Researcher: The target is Anti-silencing function protein 1: MSVVSLLGVNILNNPAKFGDSYQFEITFECLEALKSDLEWKLTYVGSATSSEHDQDLDTLLVGPIPVGVNKFIFEADPPDTSKIPDAEILGVTVILLTCSYDNREFVRVGYYVNNEYDSDELNADPPPKPIFEKVRRNILAEKPRVTRFAIKWLVLGA

The starting nanobody, numbered sequentially along the chain, is: QVQLQESGGGLVQPGGSLRLSCAASGSVDDDFLYGWYRQDPGKGRELVALILGGDYTYYAGSVKGRFTISRDNAKNTVYLEMSSLKPEDTAVYYCNAIDFLDSRRITQFWGQGTQVTVSS

Folding the sequences together gives this model.
């Protein structure tokens, strides 16, 4: 039985510029008082063939957690474009939202992200070097991929 | 391991229609992100359409209203219905599937491509 359950994620600024921060409104339920904080993390996954260029974008510790329904906004940094190969900027990438308790991940929410220019002309004939200011990201927010993992919960006694 | 095989390309007159098919086999999953891309010689691949979960779709602006992507889960086949075809739609069309489940990594699978030529 999970002490914390993810109830929903609402992405407040989507679509957005590739370089804009992320704003995730997260709703979760906590059934029992916890000894430690929750760790929320956002990860950029850009390569189909290698994790070499994945980026941990931001981490937020949330606590102490009240029993009941909780809601907050996770504002996270955009990826560092200097660490992404030019050929991997455009197209479909993934963003992972994860939550851990006591260094044990219990929920992972994955989203496909489509990165393309706002211009049909540029998309049909993209320059070899991406024009980042013209790249828009569209997180496929309606179809999240949610995975849950059973973990041991360290709850406060009665 | 996923294999993708496209079919349905050919020569068509402007204003005509074609239906492309992409048969998926191997370790396929209904929750893969499927897509159609197209490529002119010497250029990068351009996204045409995406489908996720059988009913979520996305279209490039240049094809919206003229192309329809769909998936038949029972046949593990993704379709691209193309209508009102224009000479600028001439390209090699590639089927793509992206798997993300159970790892931090995305894995892409590509078909061999099928030629679409729109000319009089």
């Amino acid at each position: 039985m999970s002490v914390v359950s993810l109830l929903g994620v609402n992405i407040l600024n989507n679509p957005a510029k590739f370089g804009d921060s992320y704003q995730f409104e997260i709703t979760f339920e906590c059934l029992e008082a916890l000894k430690s904080d929750l760790e929320w993390k956002l990860t950029y996954v850009g390569s189909a063939t290698s994790s070499e260029h994945d980026q941990d974008l931001d981490t937020l510790l949330v606590g102490p957690i009240p029993v009941g329904v909780n809601k907050f906004i996770f504002e996270a940094d955009p990826p560092d474009t200097s660490k992404i190969p030019d050929a991997e900027i455009l197209g479909v990438t993934v963003i992972l939202l994860t939550c851990s308790y006591d260094n044990r991940e219990f929920v992972r929410v994955g989203y496909y992200v489509n990165n393309e220019y706002d211009s049909d002309e540029l998309n049909a004939d993209p320059p070899p070097k991406p024009i980042f200011e013209k790249v828009r990201r569209n997180i496929l927010a309606e179809k999240p991929r949610v995975t849950r993992f059973a973990i041991k919960w360290l709850v406060l006694g009665a | 391991q996923v294999q993708l095989q496209e079919s349905g390309g050919g020569l068509v007159q402007p204003g005509g229609s074609l239906r492309l098919s992409c048969a998926a086999s191997g370790s396929v999953d209904d929750d893969f992100l499927y897509g159609w891309y197209r490529q002119d010689p010497g250029k990068g691949r351009e996204l045409v359409a995406l489908i996720l979960g059988g009913d979520y779709t996305y279209y490039a602006g240049s094809v919206k209203g003229r192309f329809t992507i769909s998936r038949d889960n029972a046949k593990n086949t993704v379709y691209l219905e193309m209508s009102s075809l224009k000479p600028e739609d001439t390209a090699v069309y590639y089927c793509n599937a992206i798997d993300f489940l159970d790892s931090r990594r995305i894995t892409q699978f590509w078909g061999q491509g099928t030629q679409v030529t729109v000319s009089s």

Modeller: Every structure and binding change here is a computed prediction, not a measurement.

Researcher: The first candidate is I106Y+Q108W, in the binder's CDR3. I106 packs against target A48 and V94, and Q108 against A48. Keep or toss, going by predicted binding?

Modeller: Toss; predicted binding worsens. No reliable pose emerges, so crowding by the aromatic rings near target A48 is only a guess.

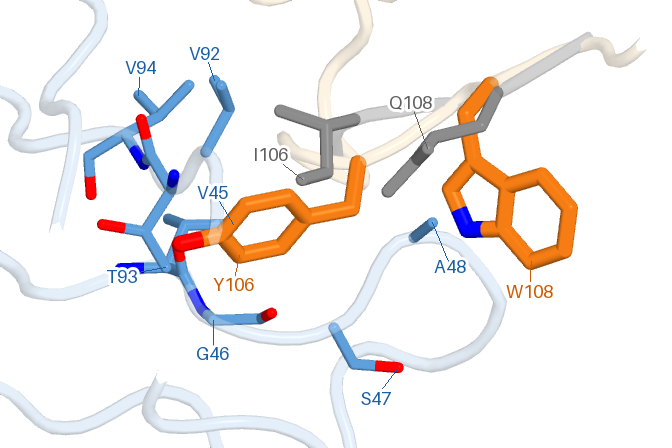
I106Y+Q108W laid onto the template's pose near target A48 and V94, with old side chains gray, new ones orange and target residues blue. In every panel, a dashed line is a polar contact in that particular model; the discussion ignores those that don't recur across predictions.

Researcher: In F32V+T107R, F32 in CDR1 grazes target Y112, and T107 in CDR3 grazes target A48. Is this predicted to bind more strongly than the template, or more weakly?

Modeller: Neither; it is predicted to bind about equivalently, so the template stays. V32 still brushes target Y112, and R107 finds no lasting partner. Both positions seem peripheral.

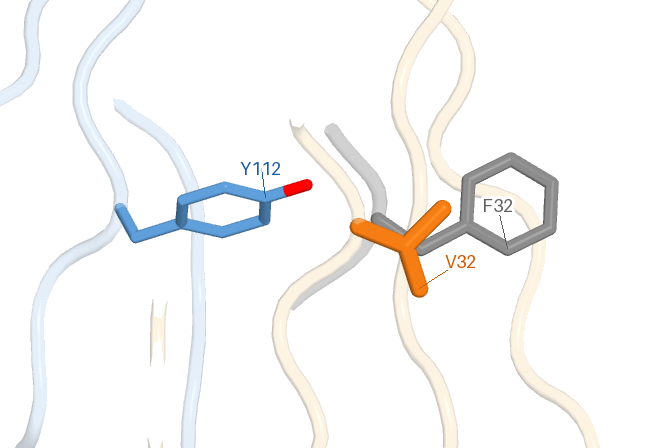
F32V beside target Y112.

Researcher: Binder Q108 rests against target A48. How would Q108W alone change the interaction?

Modeller: It would weaken it greatly, by prediction, so we drop it. Again the pose is uncertain. Tryptophan may be too bulky beside this target loop, and it could explain the first candidate's loss without blaming Y106.

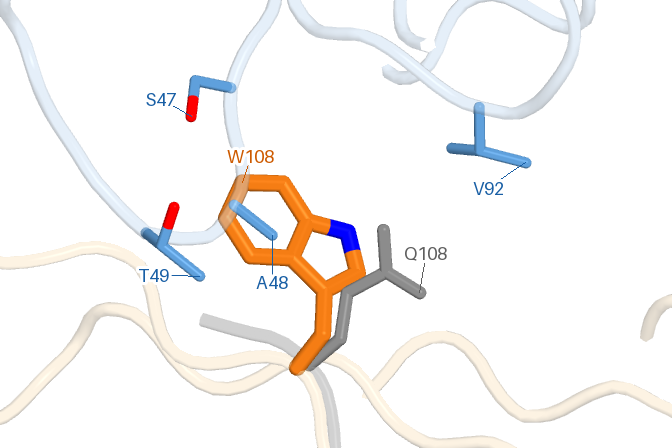
Q108W laid onto the template's pose, near target S47, A48, T49 and V92.

Researcher: Take F32W+I106L. Binder F32 just reaches target Y112, while I106 contacts target A48 and V94. Is this variant expected to bind worse?

Modeller: No, better in the prediction, and it becomes the template. W32 holds no stable contact, while L106 lies along target V92, T93 and V94. Leucine's shape may suit that largely hydrophobic strand, though the edits aren't separated.

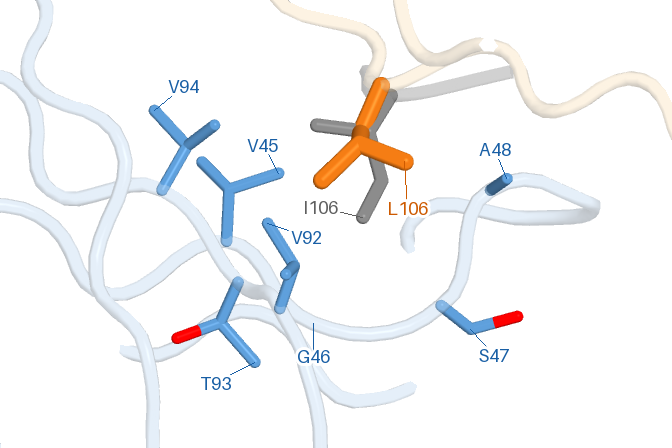
I106L near target A48, V92, T93 and V94.

Researcher: In D31S+F100L, D31 in CDR1 skims target Y112 and R145, and F100 in CDR3 packs against target V94, L96, G110 and Y112. Describe its predicted binding against the template's.

Modeller: It is predicted to bind more weakly, so neither edit stays. S31 and the L100 backbone hydrogen-bond to target R145. L100 keeps target V94 and Y112 but loses L96 and G110. Thinner packing or the missing negative charge could be responsible.

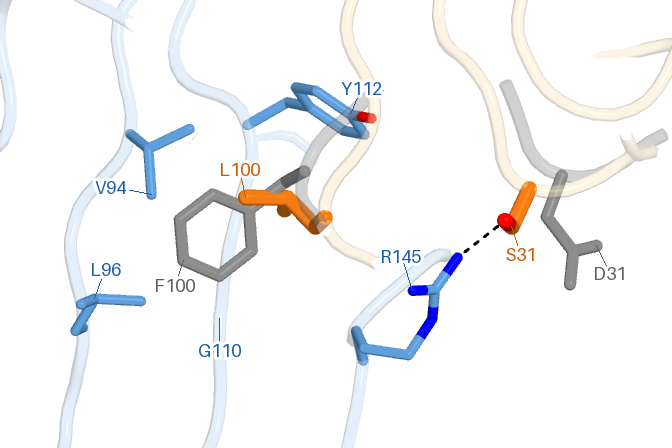
F100L+D31S with target V94, L96, G110, Y112 and R145.

Researcher: Next is Y58R+F100L. Y58 in CDR2 packs against and hydrogen-bonds to target E116, and binder F100 covers the patch around target V94. Keep or toss?

Modeller: Toss; predicted binding worsens sharply. Arginine could in principle pair with target E116, but there is no trustworthy pose to explain the result or divide the blame.

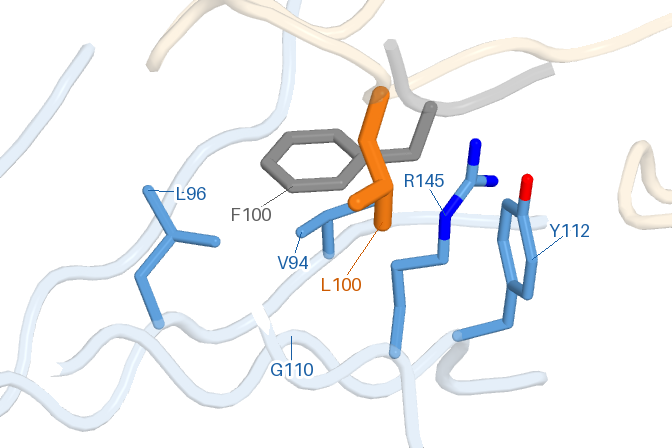
F100L amid target V94, L96, G110, Y112 and R145.

Researcher: Consider F100L+R105N. Binder F100 sits on that same patch, while R105 in CDR3 touches target S51 and forms a salt bridge with target D54. A stronger binder than the template, or a weaker one?

Modeller: A weaker one, as modelled, so the template holds. The pose moves, L100 meets target A48, V94 and Y112, and N105 has no persistent partner. Short, neutral asparagine cannot replace the salt bridge, which plausibly contributes.

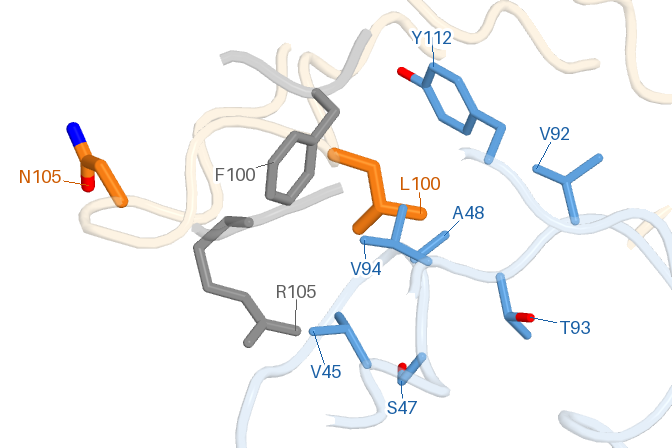
F100L+R105N near target A48, V92, V94 and Y112.

Researcher: R104 in CDR3 forms a salt bridge with target E105 and presses against the like-charged target R108. How would R104G change the interaction?

Modeller: It would strengthen it, by prediction, giving a new template. G104 only grazes target V45, V94, L96 and R108, but the backbone of binder S103 now hydrogen-bonds to target R108, and binder R105 to the backbone of target A48. Relief from repulsion, or a more flexible loop, may outweigh the lost salt bridge.

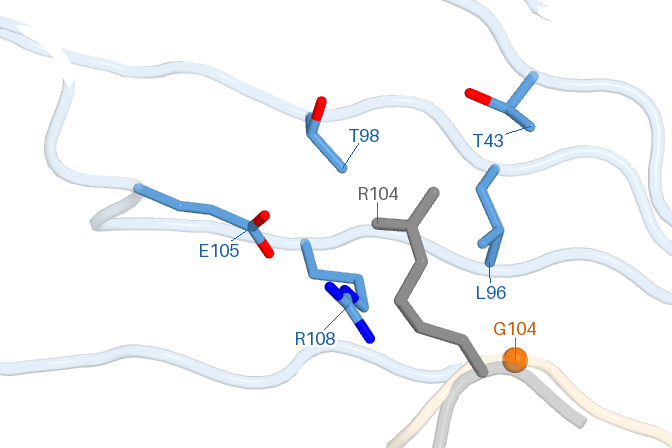
R104G near target L96, E105 and R108.

Researcher: D102 in CDR3 hydrogen-bonds through its backbone to target R108. Is D102E going to bind worse?

Modeller: No, about equally in the model, so D102 stays. E102 makes the same backbone bond, which presumably depends little on side-chain length.

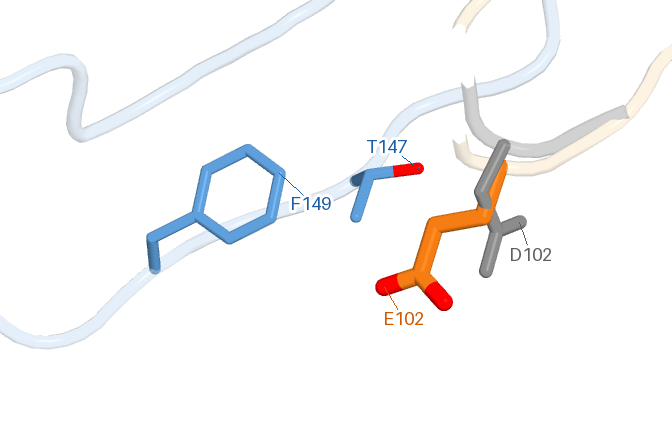
D102E beside target T147 and F149.

Researcher: In L33W+G104D, L33 in CDR1 packs against target V92 and Y112, and binder G104 lightly touches target V45, V94, L96 and R108. How does it compare with the template?

Modeller: It is predicted to bind far more weakly and is discarded. No dependable pose emerges. Tryptophan might overfill leucine's site, or aspartate might sit badly beside hydrophobic residues or restrict the loop.

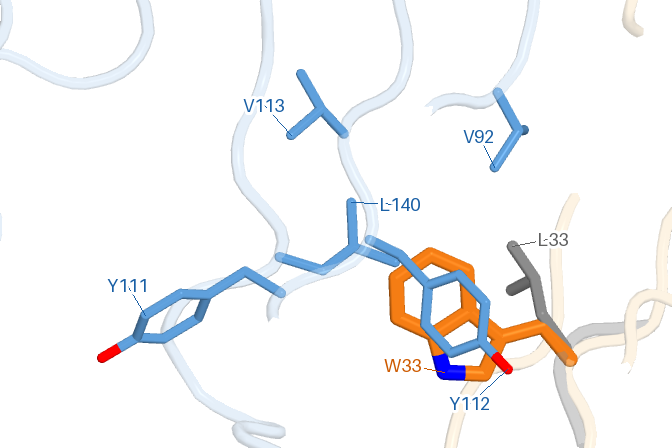
L33W laid onto the template's pose, near target V92, Y112 and L140.

Researcher: Now G53Q+G104F. G53 in CDR2 brushes target K143, and binder G104 skims the surface around target L96. Keep or toss?

Modeller: Toss; predicted binding worsens. Q53 only grazes target Y112, L140 and K143, and F104 finds no stable contact. The binder shifts, and its L33 leaves target Y112. Either glycine may provide room or flexibility that the pose needs.

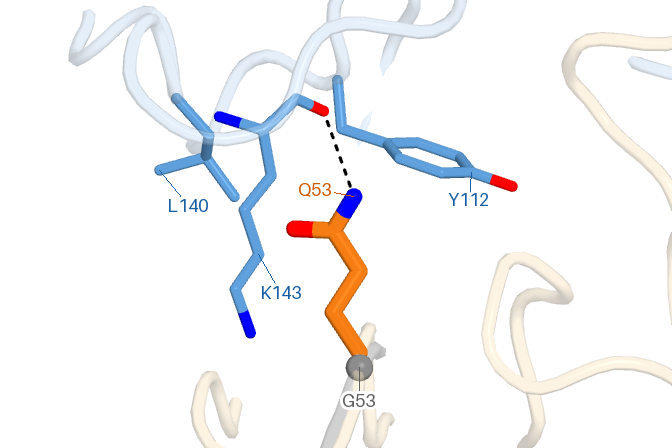
G53Q near target Y112, L140 and K143, with the old binder laid onto the new pose.

Researcher: In CDR3, D99 just touches target Y112, while F100 packs against target V94, G110, Y112 and R145, with a backbone bond to R145. Is D99N+F100L a stronger binder or a weaker one?

Modeller: A stronger one, as predicted, and it becomes the template. N99 brushes target Y112 and R145. L100 retains phenylalanine's contacts, adding target Y111 and a backbone bond to Y112. Binder D102 gains a salt bridge with target R145 and a hydrogen bond to T147. F100L appeared in earlier losses, so its effect seems to depend on its surroundings, perhaps N99 or G104.

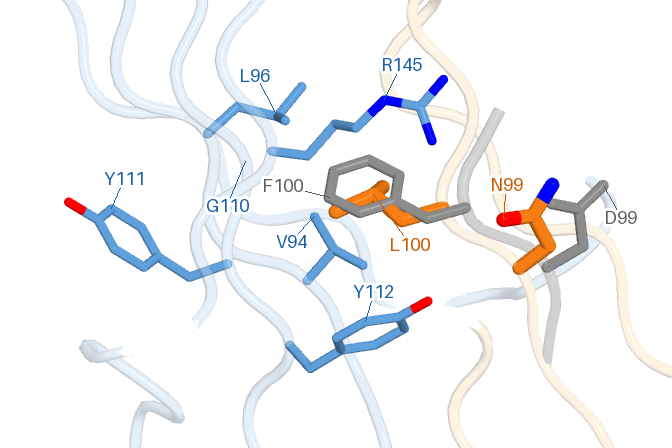
F100L+D99N with target V94, G110, Y111, Y112 and R145.

Researcher: Binder D102 now bonds with target R108, R145 and T147, while binder Q108 grazes target A48. How would D102E+Q108H change the interaction?

Modeller: It would strengthen it, in the model, so both edits carry forward. E102 trades those bonds for packing against target T147 and F149, and H108 has no lasting contact. Binder L33 gains a backbone bond to target Y112, and binder Y56 a hydrogen bond to target N138. The loops may settle better overall, but D102E alone was neutral earlier, so the credit is unclear.

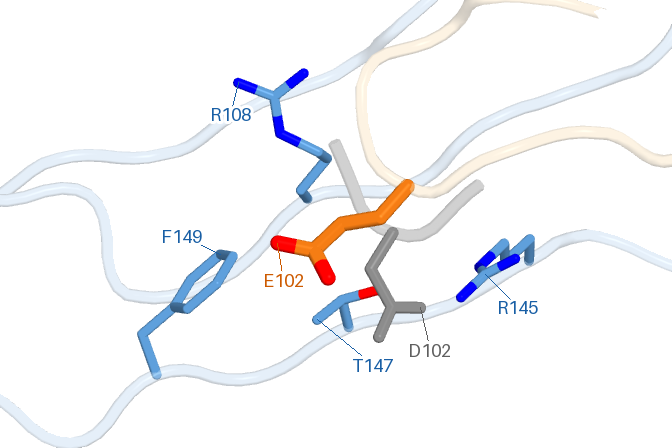
D102E near target R108, R145, T147 and F149.

Researcher: Take D55S+L106D. D55 in CDR2 has no steady partner. Binder L106 packs against target A48, V92, T93, V94 and Y112, and shares a backbone hydrogen bond with A48. Will this bind worse?

Modeller: Yes, far worse by prediction, so the template stays. Neither new residue holds a contact, the pose shifts, and binder L33 loses target Y112 and L140. The likeliest cause is placing a charge on a hydrophobic patch, though D55S isn't separated out.

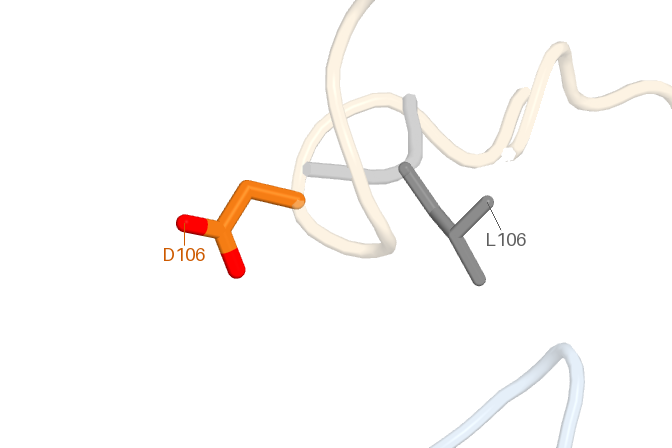
L106D, with the old binder laid onto the new pose and no target residue close enough to draw.

Researcher: In N99Q+E102R, binder N99 skims target Y112, and binder E102 lies against target T147 and F149. Describe its binding relative to the template.

Modeller: It is predicted to bind much as the template does, and isn't adopted. Q99 still skims target Y112. R102 makes a backbone bond to target R108 but approaches the positive R145. These may offset each other; a negative charge here seems dispensable.

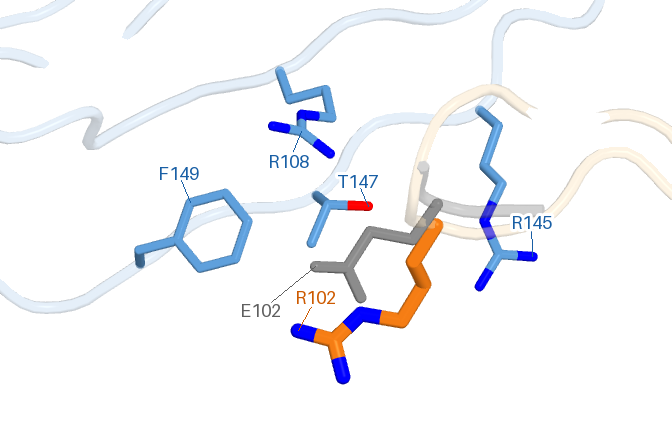
E102R among target R108, R145, T147 and F149.

Researcher: Then Y56I+L106I. Y56 in CDR2 hydrogen-bonds to target N138 and packs against L140, while binder L106 spans target A48, V92, T93, V94 and Y112. Keep or toss?

Modeller: Either; predicted binding is essentially unaffected, so the template stands. I106 only grazes target V92 and V94, while I56 moves to target E142 and K143. Binder D55 gains a salt bridge with target K143, so new CDR2 contacts may compensate for looser CDR3 packing.

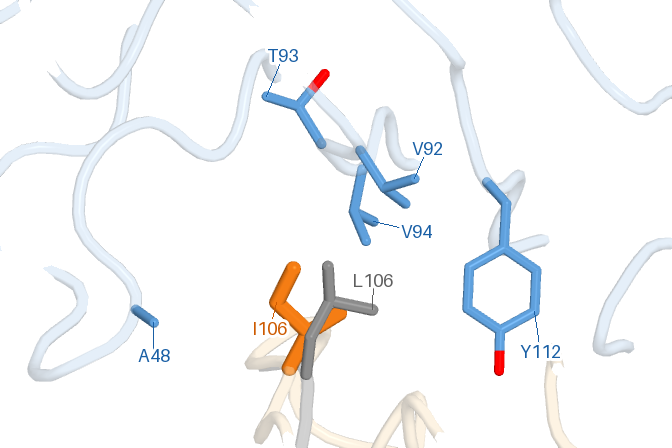
L106I near target A48, V92, T93, V94 and Y112.

Researcher: Which design is best overall?

Modeller: The one carrying F32W+D99N+F100L+D102E+R104G+I106L+Q108H. It has a confidently modelled interface and is predicted to bind far better than the start.

Its sequence is: QVQLQESGGGLVQPGGSLRLSCAASGSVDDDWLYGWYRQDPGKGRELVALILGGDYTYYAGSVKGRFTISRDNAKNTVYLEMSSLKPEDTAVYYCNAINLLESGRLTHFWGQGTQVTVSS

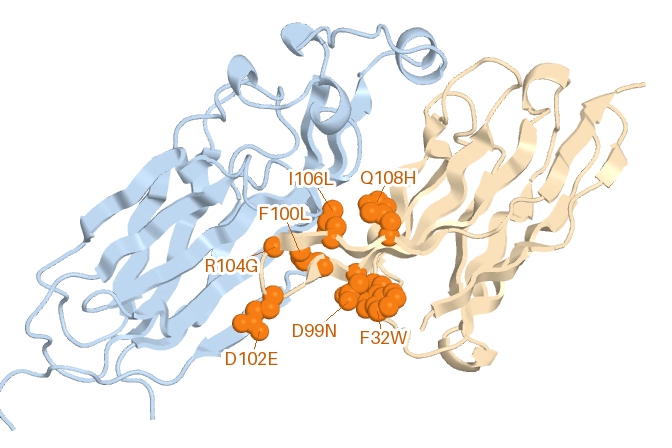
The whole final complex, with the target pale blue, the binder pale orange and side chains that differ from the start as orange spheres.

Researcher: What does this target want from a binder?

Modeller: The predictions favor medium-sized hydrophobic side chains over target V92, V94 and Y112. Binder L33, I98, L100 and L106 supply them, with backbone hydrogen bonds to target Y112, R145 and A48. Isoleucine is also workable at binder 106, while leucine's success at 100 depends on context.

Around that core, they favor a long, positive side chain at binder 105, lying along target A48 to S51 and reaching D54, and glycine at binder 104, the only edit predicted to help on its own. In CDR2, L52 and Y56 cover target L140, though 56 appears replaceable. Binder 32, 102 and 107 look tolerant.

The predictions disfavor tryptophan at binder 108. Less certainly, because these edits came in pairs, they argue against aspartate at binder 106, tryptophan at 33, losing arginine at 105, and replacing glycine at 104 with aspartate or phenylalanine.